# Recognition of a Mixed Surface on a Bacterial Ferredoxin: A Nanobody Case Study

Ferredoxins are small iron-sulfur proteins that carry electrons. The site considered here, on a bacterial ferredoxin, posed a mixed chemical problem: greasy side chains lay beside acidic ones, and loops offered polar backbone groups. A binder had to cover the first, answer the second and satisfy the third. The binder was a nanobody, a single antibody domain that makes contact mainly through three loops, CDR1 to CDR3. All structures and binding effects described below were calculated; none was measured.

Target sequence: MRLTVNLRTCLRSGQCTYMHPRLFREGEDGFPVVLVEHPEGELLQEAQEAAELCPSSSIQLLEENAAG

Starting binder sequence: QVQLQESGGGLVQAGESLRLSCAASGGTSSIVLMGWFRQAPGKEREFVASIVVKYKFPYAMDFVKGRFTISRDNSKNTLYLQMNSLKPEDTAVYYCAAKLRGKYYLPGFGNYYWGQGTQVTVSS

The predicted pose of the binder on its target:
């Protein structure tokens, strides 16, 4: 799973960086920067929560092609 | 089934205040986010403010900067929007909305459960 933020729809609320500082930090112009692109275990559950709580559904968990 | 019921809308003069309430019932333990949206005639529904239930993290859009305050009473499962210094451009139907745990699959605002709306009219 890859954690991303859709910057086109992001409201720049600061919500994800405040609540999930292990996954996001505040970047330029108030947009979040993803700190953990490939969350696992407890961090994956936290990323799912971040996606649930995003007012605009801008936080996404994407299935990725593992280099395999 | 989550149900949301707004109240407190009405007609007020510019510069006055109004407090909206939204009572939540049915499955309220699953609510993770609550918010207020508004829709003016001829415009798309727009996000106004939200509050994260777990952390009580409020957020409001810049266009209501310093005038609107979102809050929630956990014991009553009631969401509030305190609207001060109202302007004619605040005239809209205001909707209470909630997101539930596990509901994040739809784009945009598709994951919200909606109230019926309450009319707020601000005359000059």
């Amino acid at each position: 799973m890859r954690l991303t933020v859709n910057l086109r729809t992001c409201l720049r609320s600061g919500q994800c960086t405040y609540m999930h500082p292990r996954l996001f930090r505040e970047g330029e112009d108030g947009f979040p920067v993803v700190l953990v692109e490939h969350p696992e275990g407890e961090l994956l559950q936290e990323a799912q929560e971040a996606a649930e709580l995003c007012p605009s559904s801008s936080i996404q968990l994407l299935e990725e092609n593992a280099a395999g | 089934q989550v149900q949301l019921q707004e109240s407190g809308g009405g007609l007020v003069q510019a510069g006055e205040s109004l407090r909206l309430s939204c009572a939540a019932s049915g499955g309220t333990s699953s609510i993770v986010l609550m918010g207020w949206f508004r829709q003016a005639p001829g415009k798309e529904r727009e996000f106004v403010a939200s509050i994260v239930v777990k952390y009580k993290f409020p957020y409001a859009m810049d266009f209501v900067k310093g005038r609107f305050t979102i809050s929630r009473d956990n014991s009553k499962n009631t969401l509030y929007l305190q609207m001060n210094s109202l302007k004619p451009e605040d005239t809209a139907v205001y909707y209470c909305a909630a997101k539930l745990r596990g509901k994040y699959y739809l784009p945009g605002f598709g994951n919200y459960y909606w109230g019926q709306g309450t009319q707020v009219t601000v005359s000059s």

Numbering ran sequentially along each chain, not by an antibody scheme. On the target, Gln15, Tyr18 and Met19 lay on one helical stretch, and Glu49, Ala51, Glu52 and Leu53 on another; Leu11 to Gly14 and Cys54 to Ser57 formed loops. The binder's CDR1 and CDR2 mostly covered the greasy parts, while CDR3 ran along Glu52 to Ser57. Each mutant was compared with the parent, the best design up to that point.

## 1. Tyr59 to Ser

Tyr59, in CDR2, packed on the target's Ser13 and hydrogen-bonded through its side chain to the backbone of Leu11. The Tyr59 to Ser mutant was predicted to bind the target just as the parent did, so the parent stayed. Ser59 formed a hydrogen bond with Gln15 instead. One polar contact may have made up for another, and for the lost ring.

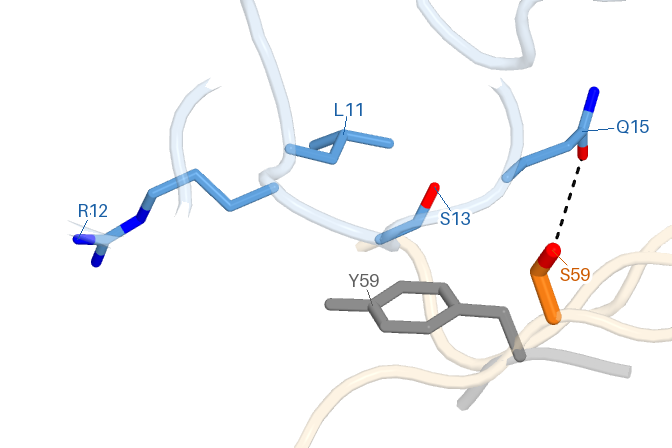
Close-up of Tyr59 to Ser, with the old side chain in gray, the new one in orange and target residues Leu11, Arg12, Ser13 and Gln15 in blue. Each close-up shows one of several predicted models, with close polar atoms joined by dashes; the text counts only contacts that most of the models share.

## 2. Phe57 to Arg

Phe57, in CDR2, lay against Gly14, Gln15 and Tyr18 of the target. In silico, the affinity of the Phe57 to Arg mutant was on par with the parent's, and the parent was kept. Arg57 covered Gln15, Tyr18 and Met19, and the binder's Tyr55 gained a hydrogen bond to Glu49. Arginine's long side chain probably replaced much of the ring's contact surface.

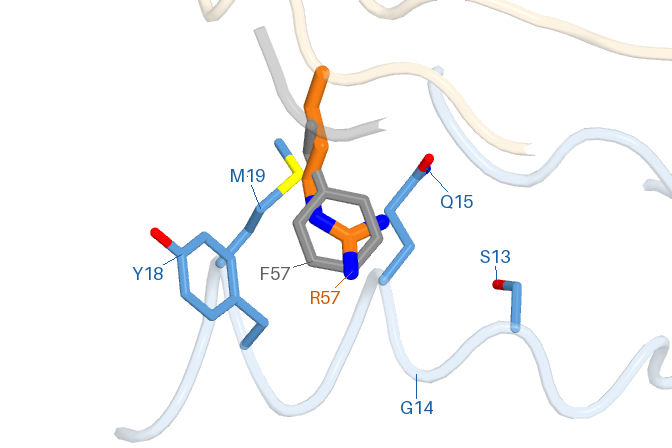
Close-up of Phe57 to Arg beside target residues Ser13, Gly14, Gln15, Tyr18 and Met19.

## 3. Phe109 to Tyr

Phe109, in CDR3, rested on the target's Ser56. Following Phe109 to Tyr, predicted binding was unaltered and the parent remained. Tyr109 rested on Ser56 as well. The two rings are similar in size, and the added hydroxyl found no hydrogen bond on the target, which may be why little changed.

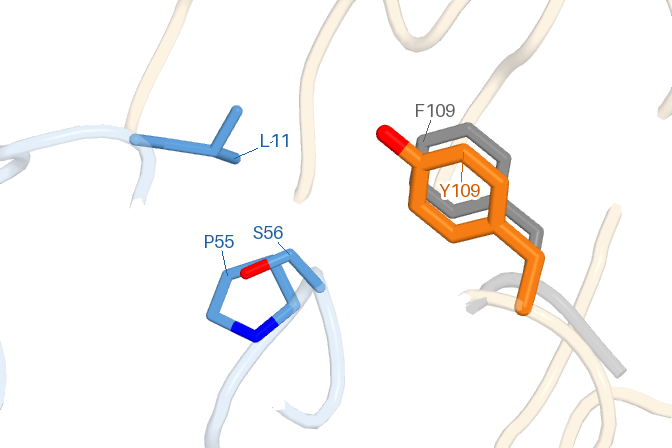
Close-up of Phe109 to Tyr beside target residues Leu11, Pro55 and Ser56.

## 4. Tyr55 to Phe, Phe57 to Leu, Pro107 to Thr

Three mutations came together. Tyr55 packed on Met19 of the target, Phe57 on Gly14, Gln15 and Tyr18, and Pro107, in CDR3, only grazed Ser57. It was a triple mutant whose computed consequences were neutral: binding held, and the parent stayed. Phe55 kept Met19, Leu57 covered Gln15 and Met19, and Thr107 made only glancing contacts. The binder's Asn111 lost its hydrogen bond to Ser57. Greasy contact with Met19 persisted, which may have helped, but the separate effects cannot be told apart.

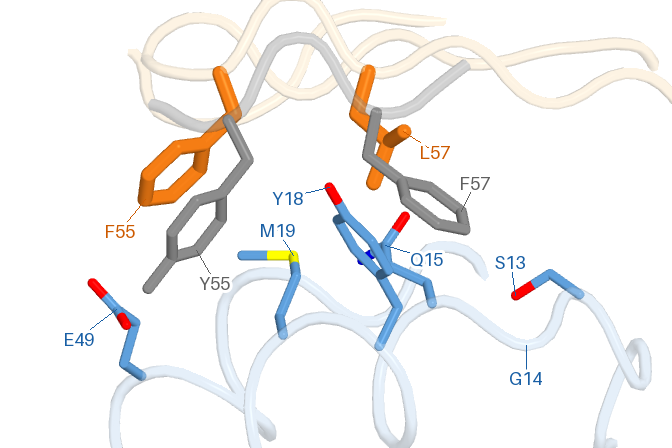
Close-up of Tyr55 to Phe and Phe57 to Leu beside target residues Ser13, Gly14, Gln15, Tyr18, Met19 and Glu49.

## 5. Tyr59 to Phe

Position 59 was revisited, with Tyr59 still bonded to the backbone of Leu11 and packed on Ser13. The Tyr59 to Phe variant was predicted to engage the target more strongly than the parent did, and it became the new parent. Phe59 gave up the hydrogen bond but packed on both Leu11 and Ser13. A likely reason is that a wholly nonpolar ring suits the neighborhood of Leu11, without a hydroxyl to strip of water; serine, tried earlier, lacked both hydroxyl-free character and ring.

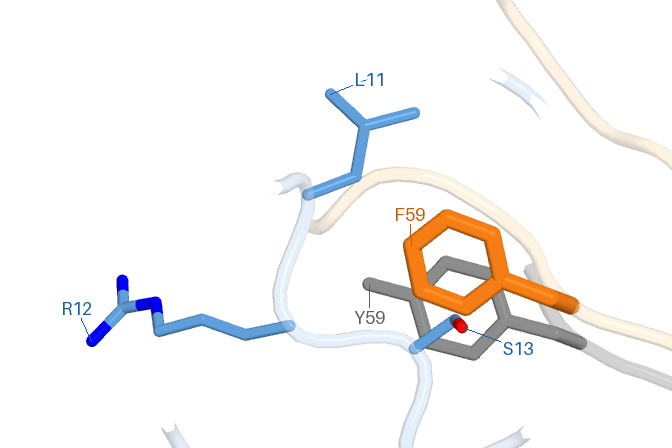
Close-up of Tyr59 to Phe beside target residues Leu11, Arg12 and Ser13.

## 6. Tyr112 to Ser

Tyr112, in CDR3, packed on the target's Pro55 and hydrogen-bonded through its side chain to that residue's backbone. With Tyr112 to Ser in the binder, affinity for the target was expected to fall, and the parent was retained. Ser112 held no lasting contact, and the binder settled differently: Lys54 and Tyr55 reached Glu49, but Val52 lost Leu53 and Lys99 lost the backbone of Cys54. Serine was probably too small to replace the ring over Pro55.

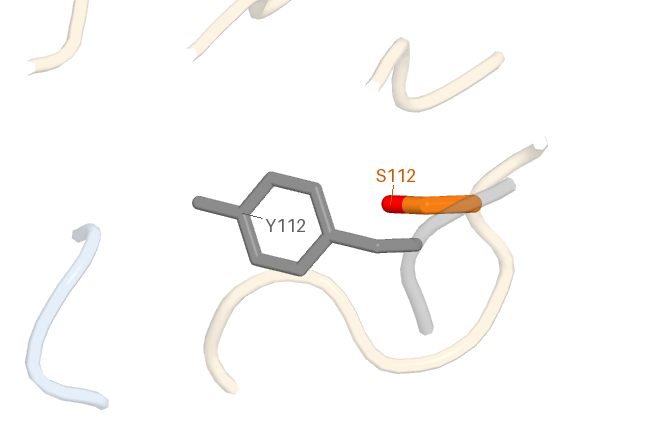
Close-up of Tyr112 to Ser, with the old binder laid onto the new pose; no target residue is close enough to be drawn.

## 7. Leu33 to Tyr, Ser50 to Trp, Phe109 to Trp

These three sites converged on the target's Pro55. Leu33, in CDR1, packed on it, Ser50, in CDR2, just brushed it, and Phe109 touched both it and Ser56. The triple mutant was predicted to bind the target far less avidly than the parent, which stayed in place. The modelling gave no trustworthy arrangement of the complex, so no new contacts can be read. Three bulkier aromatic side chains may have crowded the site, though no single one can be blamed.

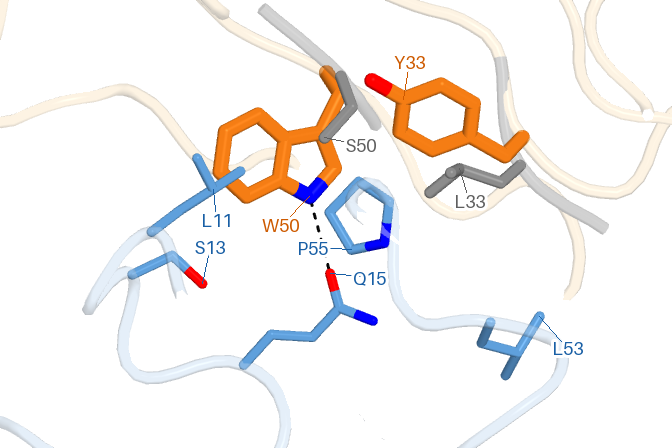
Close-up of Leu33 to Tyr and Ser50 to Trp beside target residues Leu11, Ser13, Gln15, Leu53 and Pro55.

## 8. Phe109 to Tyr

The mutation at Phe109 was tried again, now beside Phe59. Phe109 packed on the target's Pro55 and Ser56. In silico, the affinity of the Phe109 to Tyr mutant matched the parent's, and nothing was carried forward. Tyr109 kept Ser56 but let go of Pro55. As before, the similarity of the two rings probably explains the small effect.

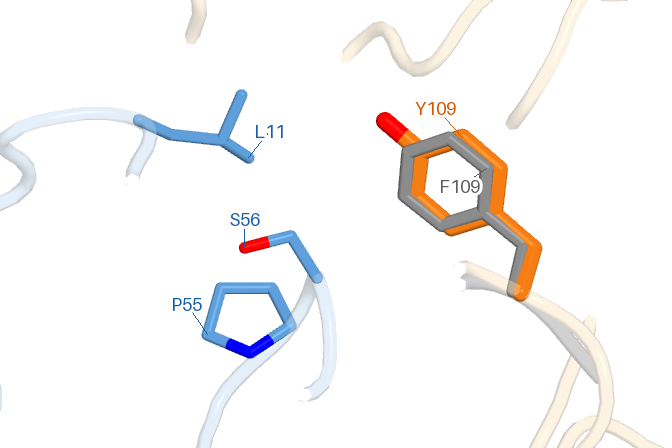
Close-up of Phe109 to Tyr in the parent carrying Phe59, beside target residues Leu11, Pro55 and Ser56.

## 9. Val32 to Arg

Val32, in CDR1, packed on the target's Glu52 and Leu53. Following Val32 to Arg, predicted binding was unaltered, and the parent stayed. Arg32 formed salt bridges with Glu49 and Glu52 while still covering Leu53. Opposite charges attract, but pulling them out of water has a cost, which may have cancelled the gain.

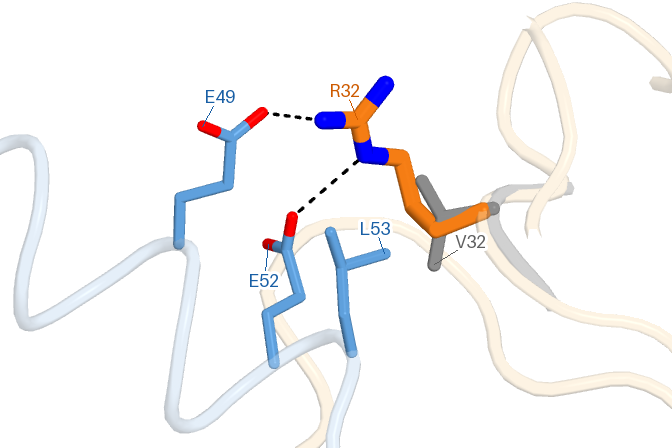
Close-up of Val32 to Arg beside target residues Glu49, Glu52 and Leu53.

## 10. Val52 to Leu

Val52, in CDR2, packed on Gln15, Met19 and Leu53 of the target. It is Val52 to Leu whose computed consequences are reported here: binding improved by a large margin, and the mutant became the parent. Leu52 touched the same three residues. Nearby, Tyr55 gained a hydrogen bond to Glu49 and Lys99 one to Ser57, while the backbones of Gly102 and Gly108 lost theirs to the target. Leucine's larger nonpolar side chain may have covered Met19 and Leu53 more fully.

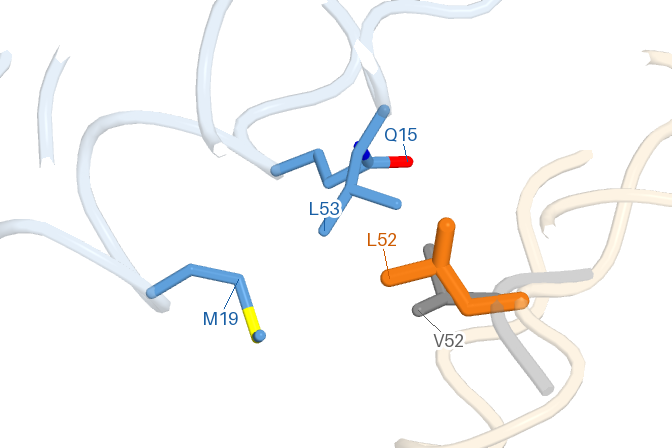
Close-up of Val52 to Leu beside target residues Gln15, Met19 and Leu53.

## 11. Lys103 to Gly, Tyr104 to Ser, Phe109 to Tyr

All three sites were in CDR3. Lys103 had no lasting contact with the target, Tyr104 skimmed Leu61, and Phe109 packed on Leu11 and Ser56. The triple variant was predicted to engage the target as strongly as the parent did, and the parent remained. Gly103 and Ser104 made no steady contact; Tyr109 packed on Pro55 and Ser56. Little was lost at the first two sites because little had been there, which probably accounts for the result.

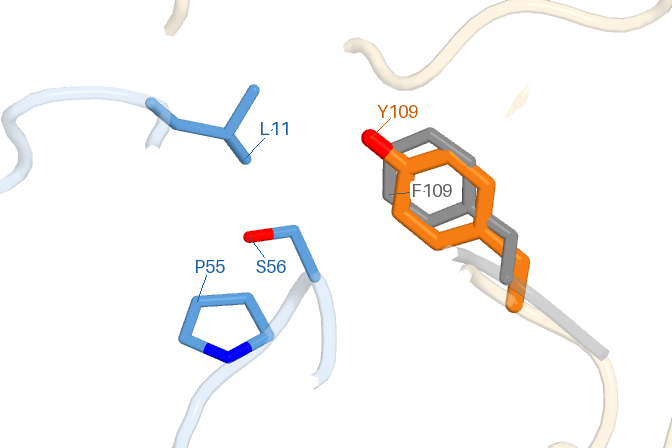
Close-up of Phe109 to Tyr, from the mutant with Lys103 to Gly and Tyr104 to Ser, beside target residues Leu11, Pro55 and Ser56.

## 12. Lys56 to Gly, Gly102 to Leu, Phe109 to Tyr

Lys56, in CDR2, was free of the target, Gly102, in CDR3, grazed Glu52, and Phe109 packed on Leu11 and Ser56. With all three mutations, the binder's affinity for the target was expected to rise, and this mutant became the parent. Yet Gly56 touched nothing, Leu102 still only grazed Glu52, and Tyr109 kept just Ser56. These contacts do not explain the gain. Phe109 to Tyr had been neutral alone in earlier parents; the other two were never separated.

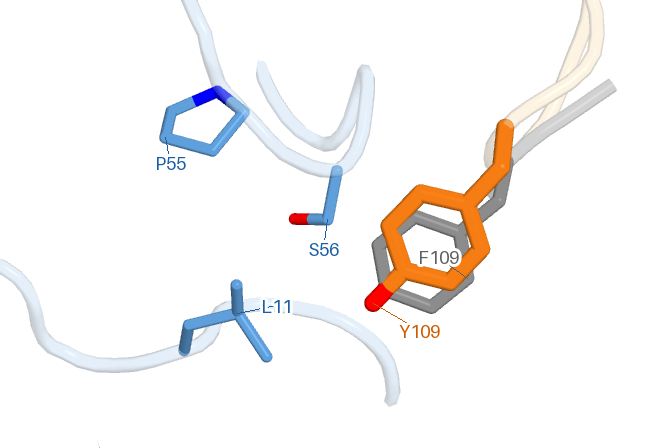
Close-up of Phe109 to Tyr, from the mutant with Lys56 to Gly and Gly102 to Leu, beside target residues Leu11, Pro55 and Ser56.

## 13. Tyr55 to Ala, Pro107 to Gln, Gly110 to Glu

Tyr55 now packed on the target's Met19 and Leu53 and hydrogen-bonded to Glu49. Pro107 skimmed Ser57, and Gly110, also in CDR3, touched nothing. The triple mutant was predicted to bind the target just as the parent did, so the parent stayed. Ala55 kept only Met19, Gln107 brushed Ser57 and Gln60, and Glu110 remained free. Either Tyr55's extra contacts were worth little, or another mutation offset their loss.

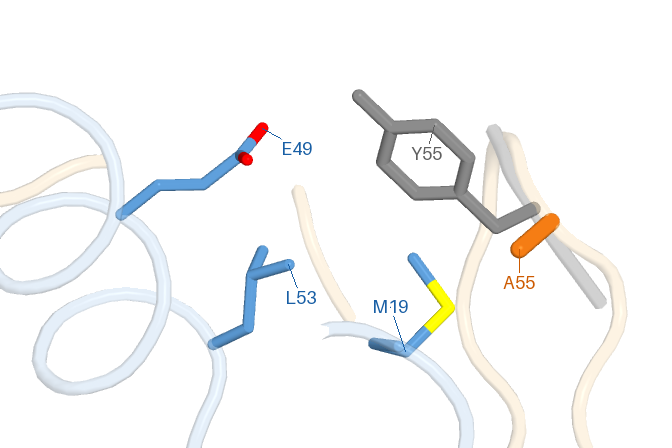
Close-up of Tyr55 to Ala beside target residues Met19, Glu49 and Leu53.

## 14. Tyr104 to Ser

Tyr104 had no steady contact with the target in this parent. In silico, the affinity of the Tyr104 to Ser mutant was on par with the parent's, which was kept. Ser104 was equally detached, and a side chain away from the interface would be expected to matter little.

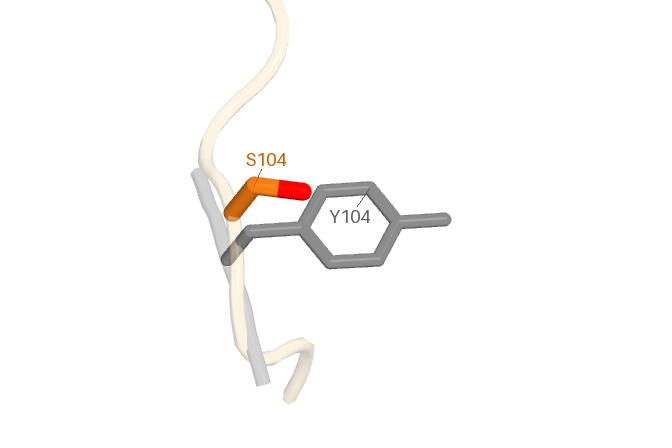
Close-up of Tyr104 to Ser; no target residue is close enough to be drawn.

## 15. Pro107 to Gln

Pro107 grazed the target's Ser57. Following Pro107 to Gln alone, predicted binding was reduced, and the parent stayed. Gln107 found no lasting contact and the binder shifted: Leu102 and Tyr105 gained contacts, but Lys99 lost the backbone of Glu52, and Gly108 lost Ser57. Proline is rigid, so its loss may have loosened CDR3. Still, the same mutation had been neutral in company with two others, so its effect remains uncertain.

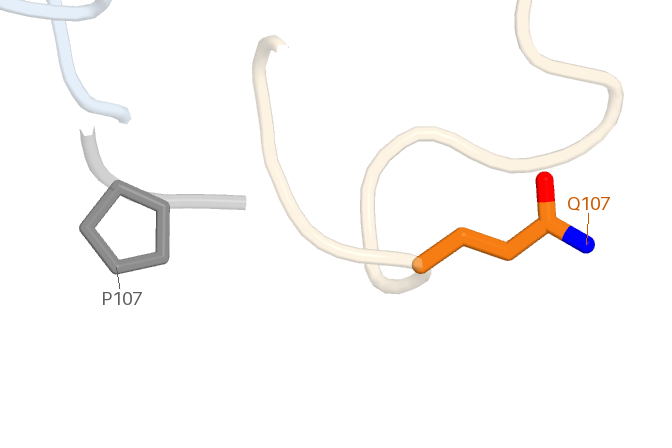
Close-up of Pro107 to Gln, with the old binder laid onto the new pose; no target residue is close enough to be drawn.

## 16. Phe59 to Leu, Lys99 to Asp, Arg101 to Tyr

Phe59 packed on Leu11 and Ser13 of the target. In CDR3, Lys99 hydrogen-bonded to the backbones of Glu52 and Cys54 and to Ser57, while Arg101 formed a salt bridge with Glu52. It was a triple mutant whose computed consequences were severe: binding worsened greatly, and the parent stayed. No dependable placement emerged. Two positive charges near Glu52 had gone and a negative one had arrived, a plausible source of repulsion, but the leucine's share is unknown.

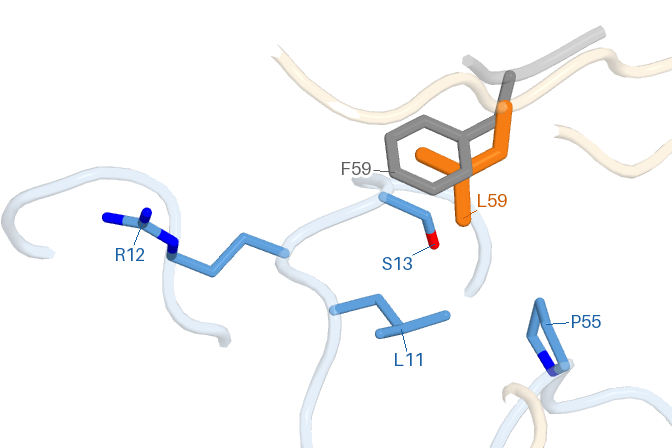
Close-up of Phe59 to Leu, with the variant laid onto the earlier design's pose, beside target residues Leu11, Arg12, Ser13 and Pro55.

## 17. Tyr55 to Ser, Phe59 to Tyr, Leu102 to Thr

Tyr55 touched Met19, Leu53 and Glu49 of the target, Phe59 packed on Leu11 and Ser13, and Leu102 grazed Glu52. The triple variant was predicted to engage the target far less strongly than the parent did, and it was set aside. Ser55 merely skimmed Met19, Tyr59 lost Leu11, and Thr102 touched nothing steadily. Lost nonpolar contact probably contributed, but the fall cannot be divided among the three.

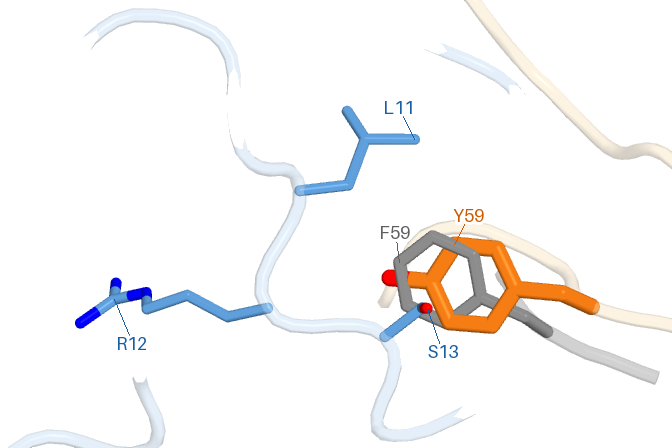
Close-up of Phe59 to Tyr beside target residues Leu11, Arg12 and Ser13.

## 18. Leu33 to Tyr, Leu52 to Met, Arg101 to Trp

Leu33 packed on the target's Pro55, Leu52 on Gln15, Met19 and Leu53, and Arg101 on Glu52, which it also met in a salt bridge. With these mutations, the binder's affinity for the target was expected to fall steeply, so the parent stood. Again the predicted complex was too uncertain to read. Losing Arg101's charge opposite Glu52 may have hurt, though the other two changes could have contributed.

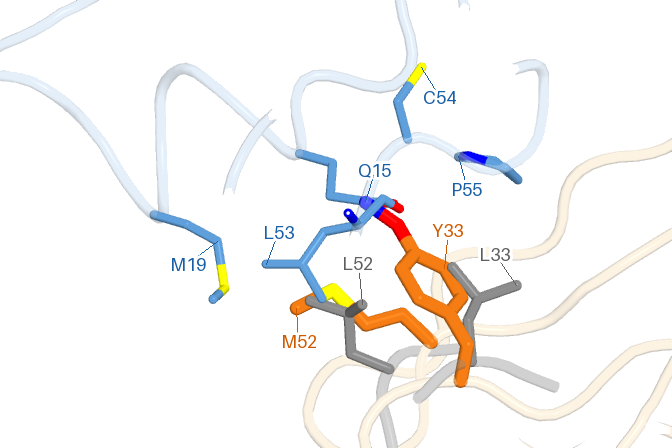
Close-up of Leu33 to Tyr and Leu52 to Met beside target residues Gln15, Met19, Leu53, Cys54 and Pro55.

## The final design

The best design was the parent from the twelfth mutant. It carried Val52 to Leu, Lys56 to Gly, Tyr59 to Phe, Gly102 to Leu and Phe109 to Tyr, and was predicted to bind far more strongly than the starting binder.

Final binder sequence: QVQLQESGGGLVQAGESLRLSCAASGGTSSIVLMGWFRQAPGKEREFVASILVKYGFPFAMDFVKGRFTISRDNSKNTLYLQMNSLKPEDTAVYYCAAKLRLKYYLPGYGNYYWGQGTQVTVSS

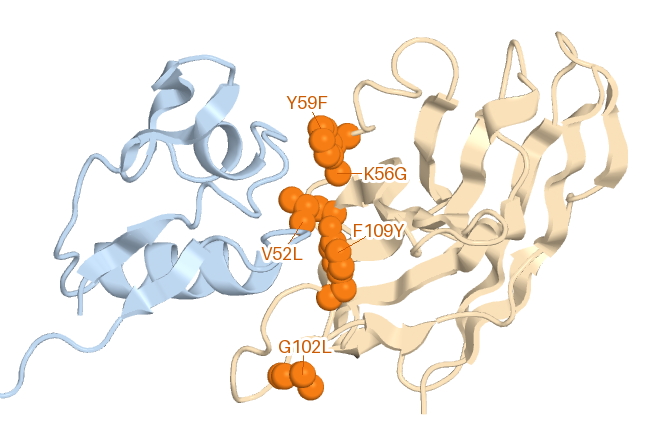
The whole final complex, with the target in pale blue, the binder in pale orange and the side chains that differ from the start as orange spheres.

## What this target wants from a binder

The predictions favor a greasy CDR2 core. Position 52 should carry leucine rather than valine, against Met19 and Leu53, and position 59 phenylalanine, against Leu11. Tyrosine and serine at 59 looked equivalent in the starting design, both behind phenylalanine. Position 57 was more forgiving: arginine served as well as phenylalanine.

Around Pro55, the predictions favor keeping Tyr112, whose ring and hydrogen bond serine could not replace. Leu33 is also best kept, since tyrosine there appeared only in two badly weakened triple mutants. At 109, phenylalanine and tyrosine were interchangeable when tested alone; tryptophan was seen only in a failed combination.

Near Glu52, Lys99 and Arg101 supply fitting positive charge. Replacing them is best avoided, although the evidence comes only from combined mutations. More positive charge is not automatically better, as Val32 to Arg showed. Pro107 is the safer choice, with some doubt, while position 104 tolerated serine. The gain that came with Gly56 and Leu102 remains unexplained, and is best treated as a property of the combination.